Engineer: The target is a glyoxalase-like domain-containing protein from Micromonospora.

Target sequence: MDEQITPILRTDNAEAAVAWYGRLGFTKDWEHRFEPDLPLFVSISRGPMRIFLSEHKGDARPDTLLYLSVHDIDAVAAEFGLSVQQAPWGPEIEVRDPDGNRLRLGATQS

Starting minibinder: SPNNLSDKELRALAKEYIKSGKAKVEELQDGDFVVTVKLKDESKMLGFFYDKKGNFLGMSYAGFLAEEVDPEEVALAKAVADKAAEIYLEELAQ

Backbone model:
Amino acid sequence: MDEQITPILRTDNAEAAVAWYGRLGFTKDWEHRFEPDLPLFVSISRGPMRIFLSEHKGDARPDTLLYLSVHDIDAVAAEFGLSVQQAPWGPEIEVRDPDGNRLRLGATQS
Amino acid sequence: SPNNLSDKELRALAKEYIKSGKAKVEELQDGDFVVTVKLKDESKMLGFFYDKKGNFLGMSYAGFLAEEVDPEEVALAKAVADKAAEIYLEELAQ
């Protein structure tokens, strides 16, 4: 079995969150309701990066911080109207999803 | 406690749970699947998510808070779900 990590992020509206993460190049892999009247649970991915988005109150709390190393930091900055900040460790931006989760993006070396 | 059950006993329990409807395996997309396990309070259930290789991806407390359930019950449900996932993948390989 391969070791892996899957962040689970709280969302109050998974449909809106999926659309927002689409601006970062994530696509929805699937969505699941355990029963018709229960909240939604969703998987999104971008390359090797997978995130779960949960509307369930027992799963995740809001305001989680993730660090993403990406190849396209300049394109993301342009999409969100941000200037890339030159931190001592490299270029960086921070974006906030609709639920208040924070994504701090840095450039990978290719 | 899952610590008191052998691999063989957990596997038998998983088959029993599937037969009775206490557990359910559902295919998602790209070979991902979920094992749902009902708790003693049958209005509550846990979802355990796996990829096509059987790697555990994560779990969901489907609509309730973790403090509303005994941690030992969650541990047993996870152990049963893992065995149900193994059985499911074995059957697909046949």

Analyst: All structures and outcomes here are computed predictions; none comes from an experiment.

Engineer: The first step swaps F49M+G58A+A66P into the binder. Predicted gain, loss or no change?

Analyst: A predicted gain, so this becomes the template, the best design so far and the base for the next swaps. On the binder's third strand, F49 lies against the target's W30, H32, F34, F41 and F52. The more flexible M49 keeps W30, F34 and F41, while A58 adds a methyl group against target F52 and loop residue P66 meets target G58.

Binder K24 also gains a salt bridge to target E35 and a hydrogen bond to the F34 backbone. Binder E26 now hydrogen-bonds to target H32, though binder L57 loses its backbone bond to target T6. The three swaps share the credit.

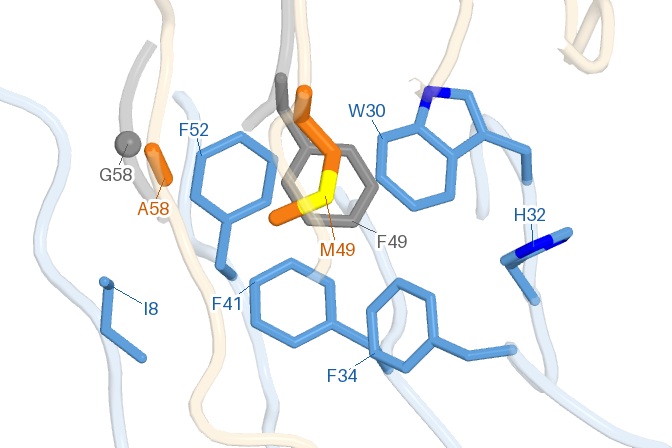
F49M and G58A near target W30, H32, F34, F41 and F52, with old side chains in gray, new ones in orange and target residues in blue. These views use one predicted model apiece and draw its polar contacts as dashes; the description keeps to bonds found in a majority of the models.

Engineer: Claim: E26I+Q29R+L57Y and the template are predicted to bind about equally. True or false?

Analyst: False; the variant is predicted to bind far worse, with no reliable placement on the target. Isoleucine cannot make E26's hydrogen bond to target H32, arginine adds charge beside target D29 and W30, and tyrosine is bulkier than the leucine against target F52. Any of these could contribute.

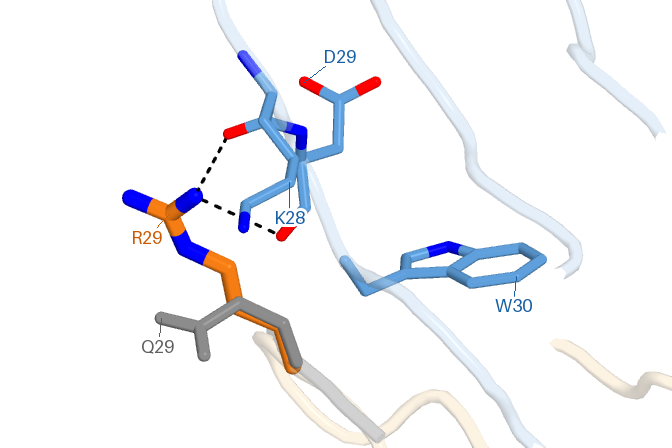
Q29R beside target K28, D29 and W30.

Engineer: Judge E26P+K38P+M49Q: does predicted binding drop?

Analyst: Yes, steeply, and the binding mode becomes uncertain. Both prolines fall in binder strands, where they may disrupt backbone hydrogen bonding. Glutamine also puts a polar amide where M49 meets the target's aromatic W30, F34 and F41. Damage to the fold and to the interface are both plausible.

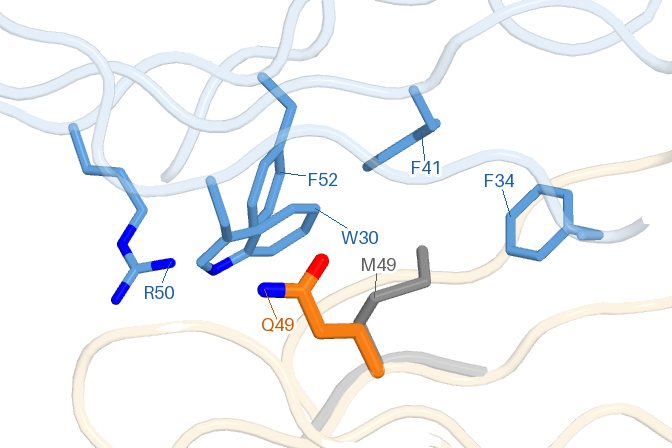
M49Q, laid onto the earlier design's pose, with target W30, F34, F41, R50 and F52.

Engineer: Does Q29R+A62E+E68D leave the predicted affinity intact?

Analyst: No, predicted affinity drops. Binder R29 gains hydrogen bonds to the backbone of target K28 and D29. Loop residue E62 reaches beyond target F34 to L38 and P39 and hydrogen-bonds to H56, while D68 gives up a faint contact with target K57. But binder K24 loses its links to target F34 and E35, and binder L28 leaves target H32. The new bonds apparently fail to compensate.

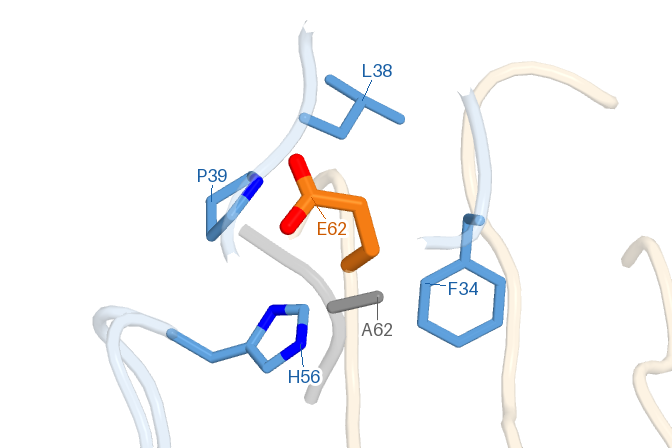
A62E among target F34, L38, P39 and H56.

Engineer: What is the prediction for D30N: gain, loss or no change?

Analyst: A predicted gain, and N30 joins the template. In this binder loop, D30 has no steady target contact, and N30 only grazes target D29, W30 and R50. Neighboring binder Q29 loosens its hold on D29 and W30. Removing a negative charge near target D29 may help, but the contacts offer no clear explanation.

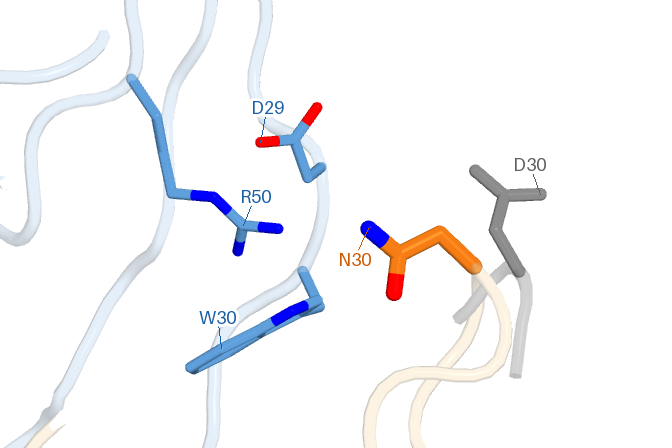
D30N near target D29, W30 and R50.

Engineer: Suppose I say Q29W+G47M+L57V should bind about as well as the template. True or false?

Analyst: False; its predicted binding is much weaker, and no dependable complex emerges. Two lightly engaged binder strand positions gain bulk, 29 near target W30 and 47 near target F34. Valine meanwhile shortens the side chain that meets target F52. Crowding or lost packing could be responsible.

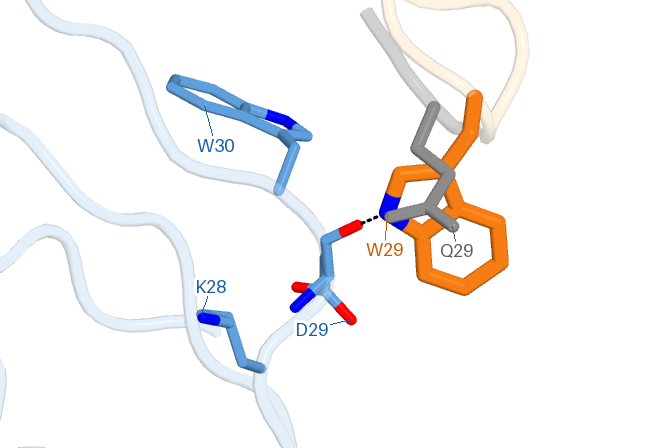
Q29W beside target K28, D29 and W30.

Engineer: Does modelled binding drop with Y61F?

Analyst: No, it holds steady in the prediction, and the template keeps Y61. On the binder's fourth strand, either residue rests against target G58 and hydrogen-bonds through its backbone to target D59. The tyrosine hydroxyl appears dispensable.

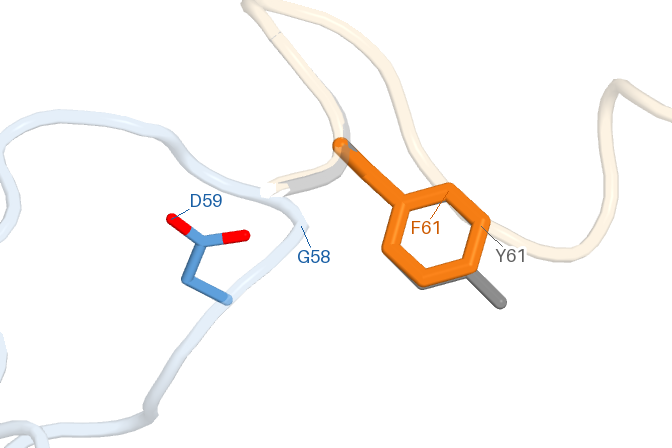
Y61F next to target G58 and D59.

Engineer: Is the expected affinity intact after V34R?

Analyst: No, expected affinity falls sharply, and the binder has no convincing position on the target. V34, on the binder's second strand, sits against target H32 and F34. A long, charged arginine probably cannot fit against those rings.

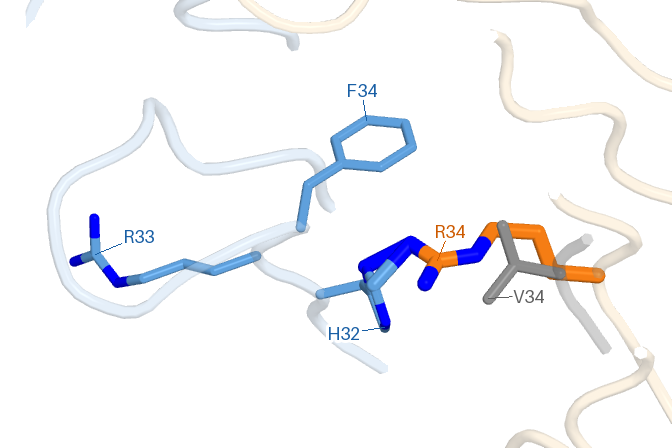
V34R with target H32, R33 and F34.

Engineer: Gain, loss or no change in predicted binding from L28T+A62R+L65N?

Analyst: A large predicted loss, with the docking left uncertain. The template sets L28 against target W30 and H32, A62 against target F34, and L65 against target K57. All three nonpolar side chains become polar or charged, which probably weakens the packing, though no single swap can be blamed.

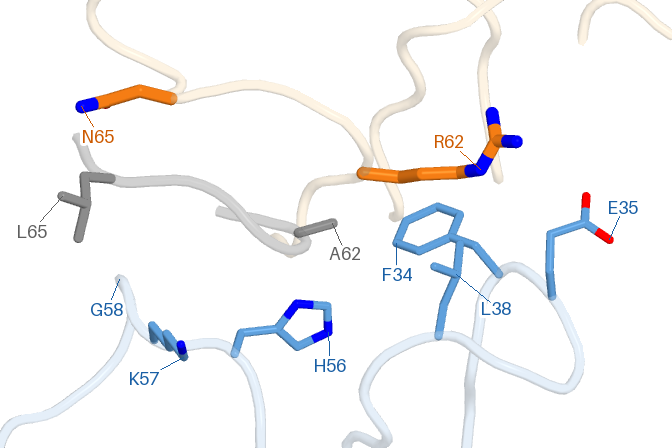
A62R and L65N near target F34, E35, L38, H56, K57 and G58.

Engineer: True or false: V34A and the template bind about equally in the prediction.

Analyst: True, they are predicted to be about level, so V34 stays. Alanine only brushes target H32 and F34. Binder M45 loses contact with target F34, while binder Q29 settles against target W30. Taken with V34R, this suggests the site tolerates a smaller side chain much better than a long, charged one.

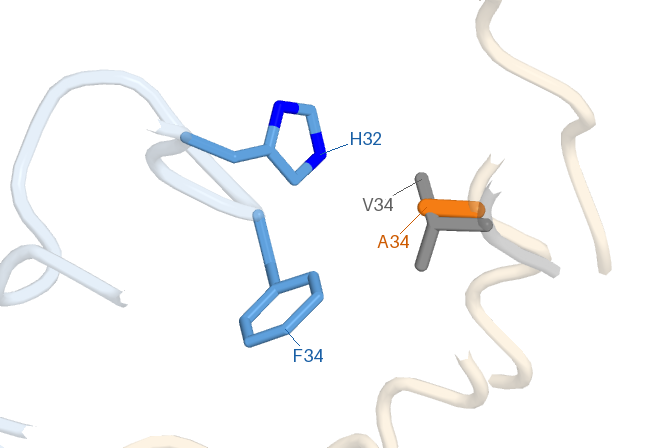
V34A beside target H32 and F34.

Engineer: Judge N55Q+G63L+F64H. Is binding expected to fall?

Analyst: Yes, the predicted fall is large. Among these binder loop residues, Q55 keeps the contact with target M1 and H64 stays peripheral. L63 reaches target L38 but lacks glycine's backbone hydrogen bond to target H56. Binder K24 also loses target F34 and E35, and binder M49 loses target W30, although binder T36 gains F34. A reshaped loop may shift the whole interface.

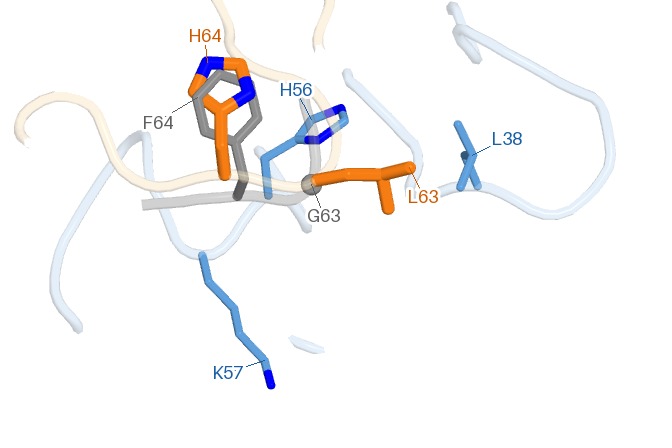
G63L and F64H near target L38, H56 and K57.

Engineer: Does A62G preserve the computed affinity?

Analyst: Yes, computed affinity is about the same, and the template is unchanged. Alanine's methyl group meets target F34, whereas glycine merely skims F34, L38 and H56. Binder T36 picks up target F34 and binder Q29 picks up target W30, perhaps making up the difference.

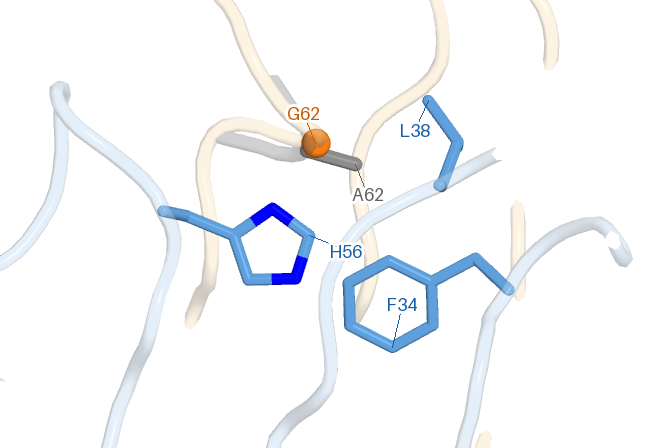
A62G near target F34, L38 and H56.

Engineer: And D32R+P66K+E68I: a predicted gain, a loss or no change?

Analyst: A heavy predicted loss, leaving no trustworthy arrangement of the two proteins. D32, on the binder's second strand, hydrogen-bonds to target W30 and forms a salt bridge with target R50. Arginine would face R50 with a like charge. That makes it a natural suspect, but the variant also replaces P66 against target G58 and E68 near target K57.

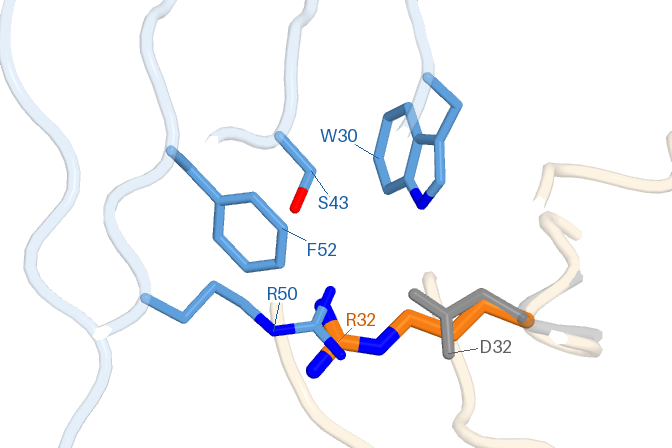
D32R, laid onto the earlier design's pose, with target W30, S43, R50 and F52.

Engineer: Claim: A62L matches the template in predicted binding. True or false?

Analyst: False; it is predicted to bind worse. Leucine extends the contact from target F34 to L38 and H56, but binder M45 and S60 both lose F34. The extra bulk seems to displace useful neighbors. That fits the tolerance for glycine and the losses in the variants carrying glutamate or arginine here.

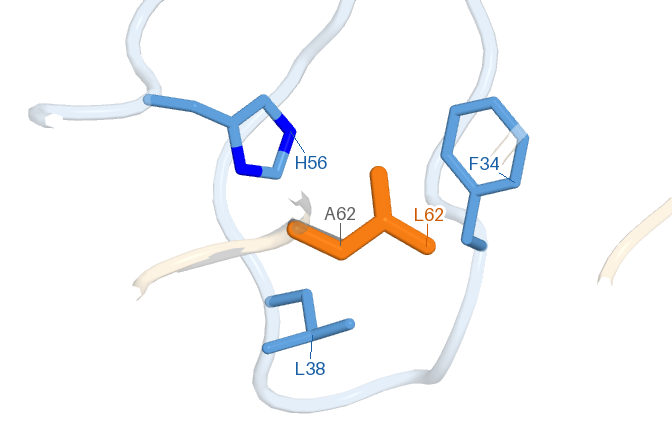
A62L among target F34, L38 and H56.

Engineer: Take S60Y. Does predicted binding go down?

Analyst: Yes, a long way, and the complex can no longer be modelled with confidence. S60, on the binder's fourth strand, nestles against target F34 and F41 and hydrogen-bonds to target D59. Tyrosine also has a hydroxyl, but at the far end of a ring that probably has no room here.

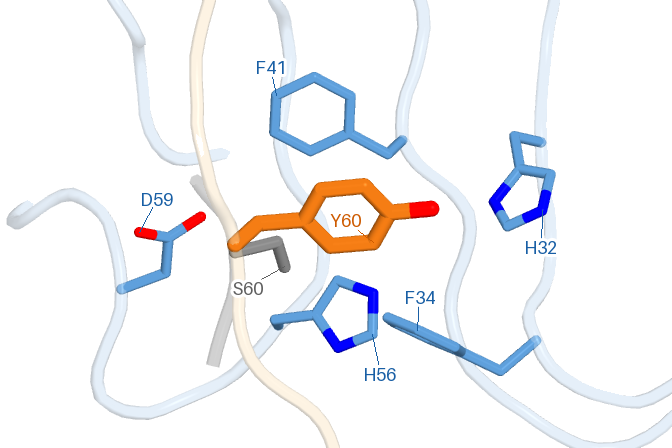
S60Y with target H32, F34, F41, H56 and D59.

Engineer: Does M45Y leave the modelled affinity intact?

Analyst: No, modelled affinity actually increases, and Y45 enters the template. On the binder's third strand, methionine touches target F34, E35 and L38, while tyrosine keeps only E35 and L38. Its flat, stiffer side chain may suit the surface of that target loop, but the contacts alone do not account for the gain.

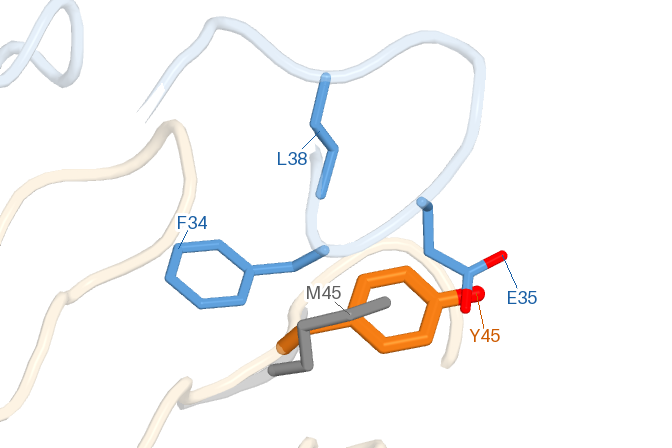
M45Y beside target F34, E35 and L38.

Engineer: Is L28I+V34N+S60F a predicted gain, loss or no change?

Analyst: A large predicted loss, with no well-defined binding mode. Isoleucine changes the shape presented to target W30 and H32, and asparagine brings a polar group against target H32 and F34. Phenylalanine removes the serine hydroxyl near target D59 and adds a ring. The resemblance to S60Y suggests crowding, although this step does not isolate it.

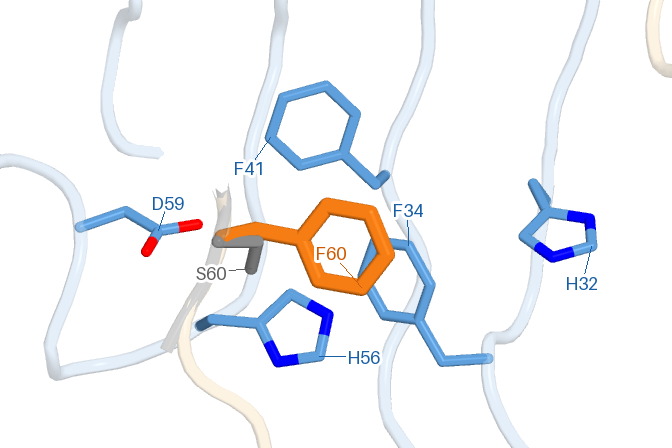
S60F, laid onto the earlier design's pose, with target H32, F34, F41, H56 and D59.

Engineer: True or false: Q29P+D32E+L65D should bind about as well as the template.

Analyst: True, predicted binding is about equal, and the template stands. Binder E32 keeps the hydrogen bond to target W30 and the salt bridge to R50. It no longer lies against the W30 ring, but binder P29 now does. Binder D65 has only glancing contact with target K57 and G58. Retaining the acid at 32 plausibly preserves what matters there.

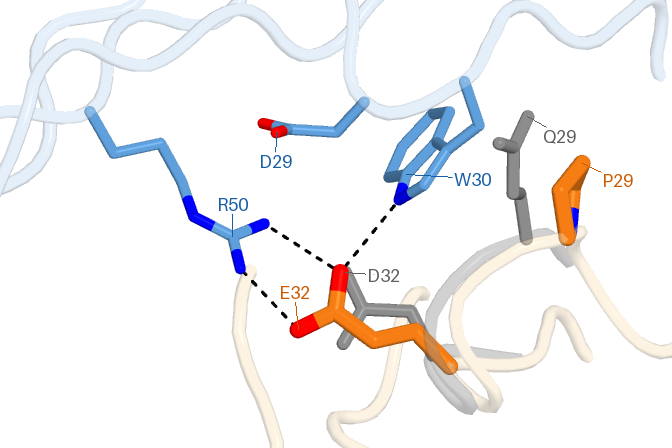
D32E and Q29P near target D29, W30 and R50.

Engineer: Judge Y61V: does computed binding drop?

Analyst: Yes, computed binding drops, so Y61 stays. Valine still touches target G58 and keeps the backbone hydrogen bond to target D59, so the contacts do not reveal the cause. Since phenylalanine is tolerated, an aromatic ring may cover G58 better or support the binder's own fold.

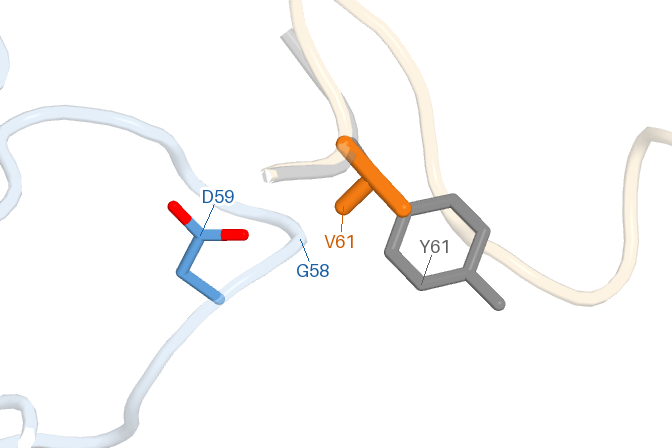
Y61V next to target G58 and D59.

Engineer: Which design is best overall?

Analyst: The template carrying D30N+M45Y+F49M+G58A+A66P. It is predicted to bind far better than the starting design, with a confidently modelled interface.

Final sequence: SPNNLSDKELRALAKEYIKSGKAKVEELQNGDFVVTVKLKDESKYLGFMYDKKGNFLAMSYAGFLPEEVDPEEVALAKAVADKAAEIYLEELAQ

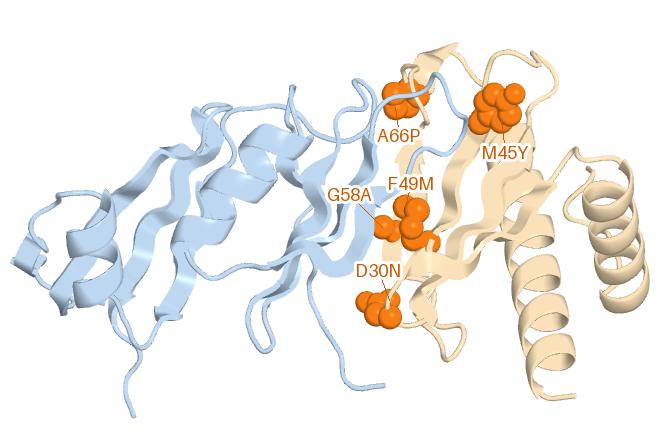
The whole final complex, with the target in pale blue, the binder in pale orange and side chains that differ from the start as orange spheres.

Engineer: What does this target want from a binder?

Analyst: The predictions favor mostly nonpolar strand residues over the target's W30, H32, F34, F41 and F52. Binder L28, V34, M49, L57 and A58 provide that surface. Near target F34, small side chains fare best: valine or alanine at binder position 34, serine at 60, and alanine or glycine at 62. Aromatic rings suit position 45, where tyrosine meets target E35 and L38, and position 61, against target G58. Neutral asparagine is preferred to aspartate at 30.

Around this core, the favored designs pair an acid at binder 32 with target W30 and R50, binder K24 with target E35, and binder E26 with target H32. Binder S60 and the Y61 backbone bond to target D59, and the G63 backbone to target H56.

The predictions argue against arginine at 34, a ring at 60, bulk at 62 and valine at 61. Less certainly, because these come with other swaps, they disfavor a positive charge at 32, prolines at 26 and 38, a polar residue at 49, and replacing L57 or G63. A larger side chain that reaches more of the target can still lower predicted binding when its neighbors lose their contacts.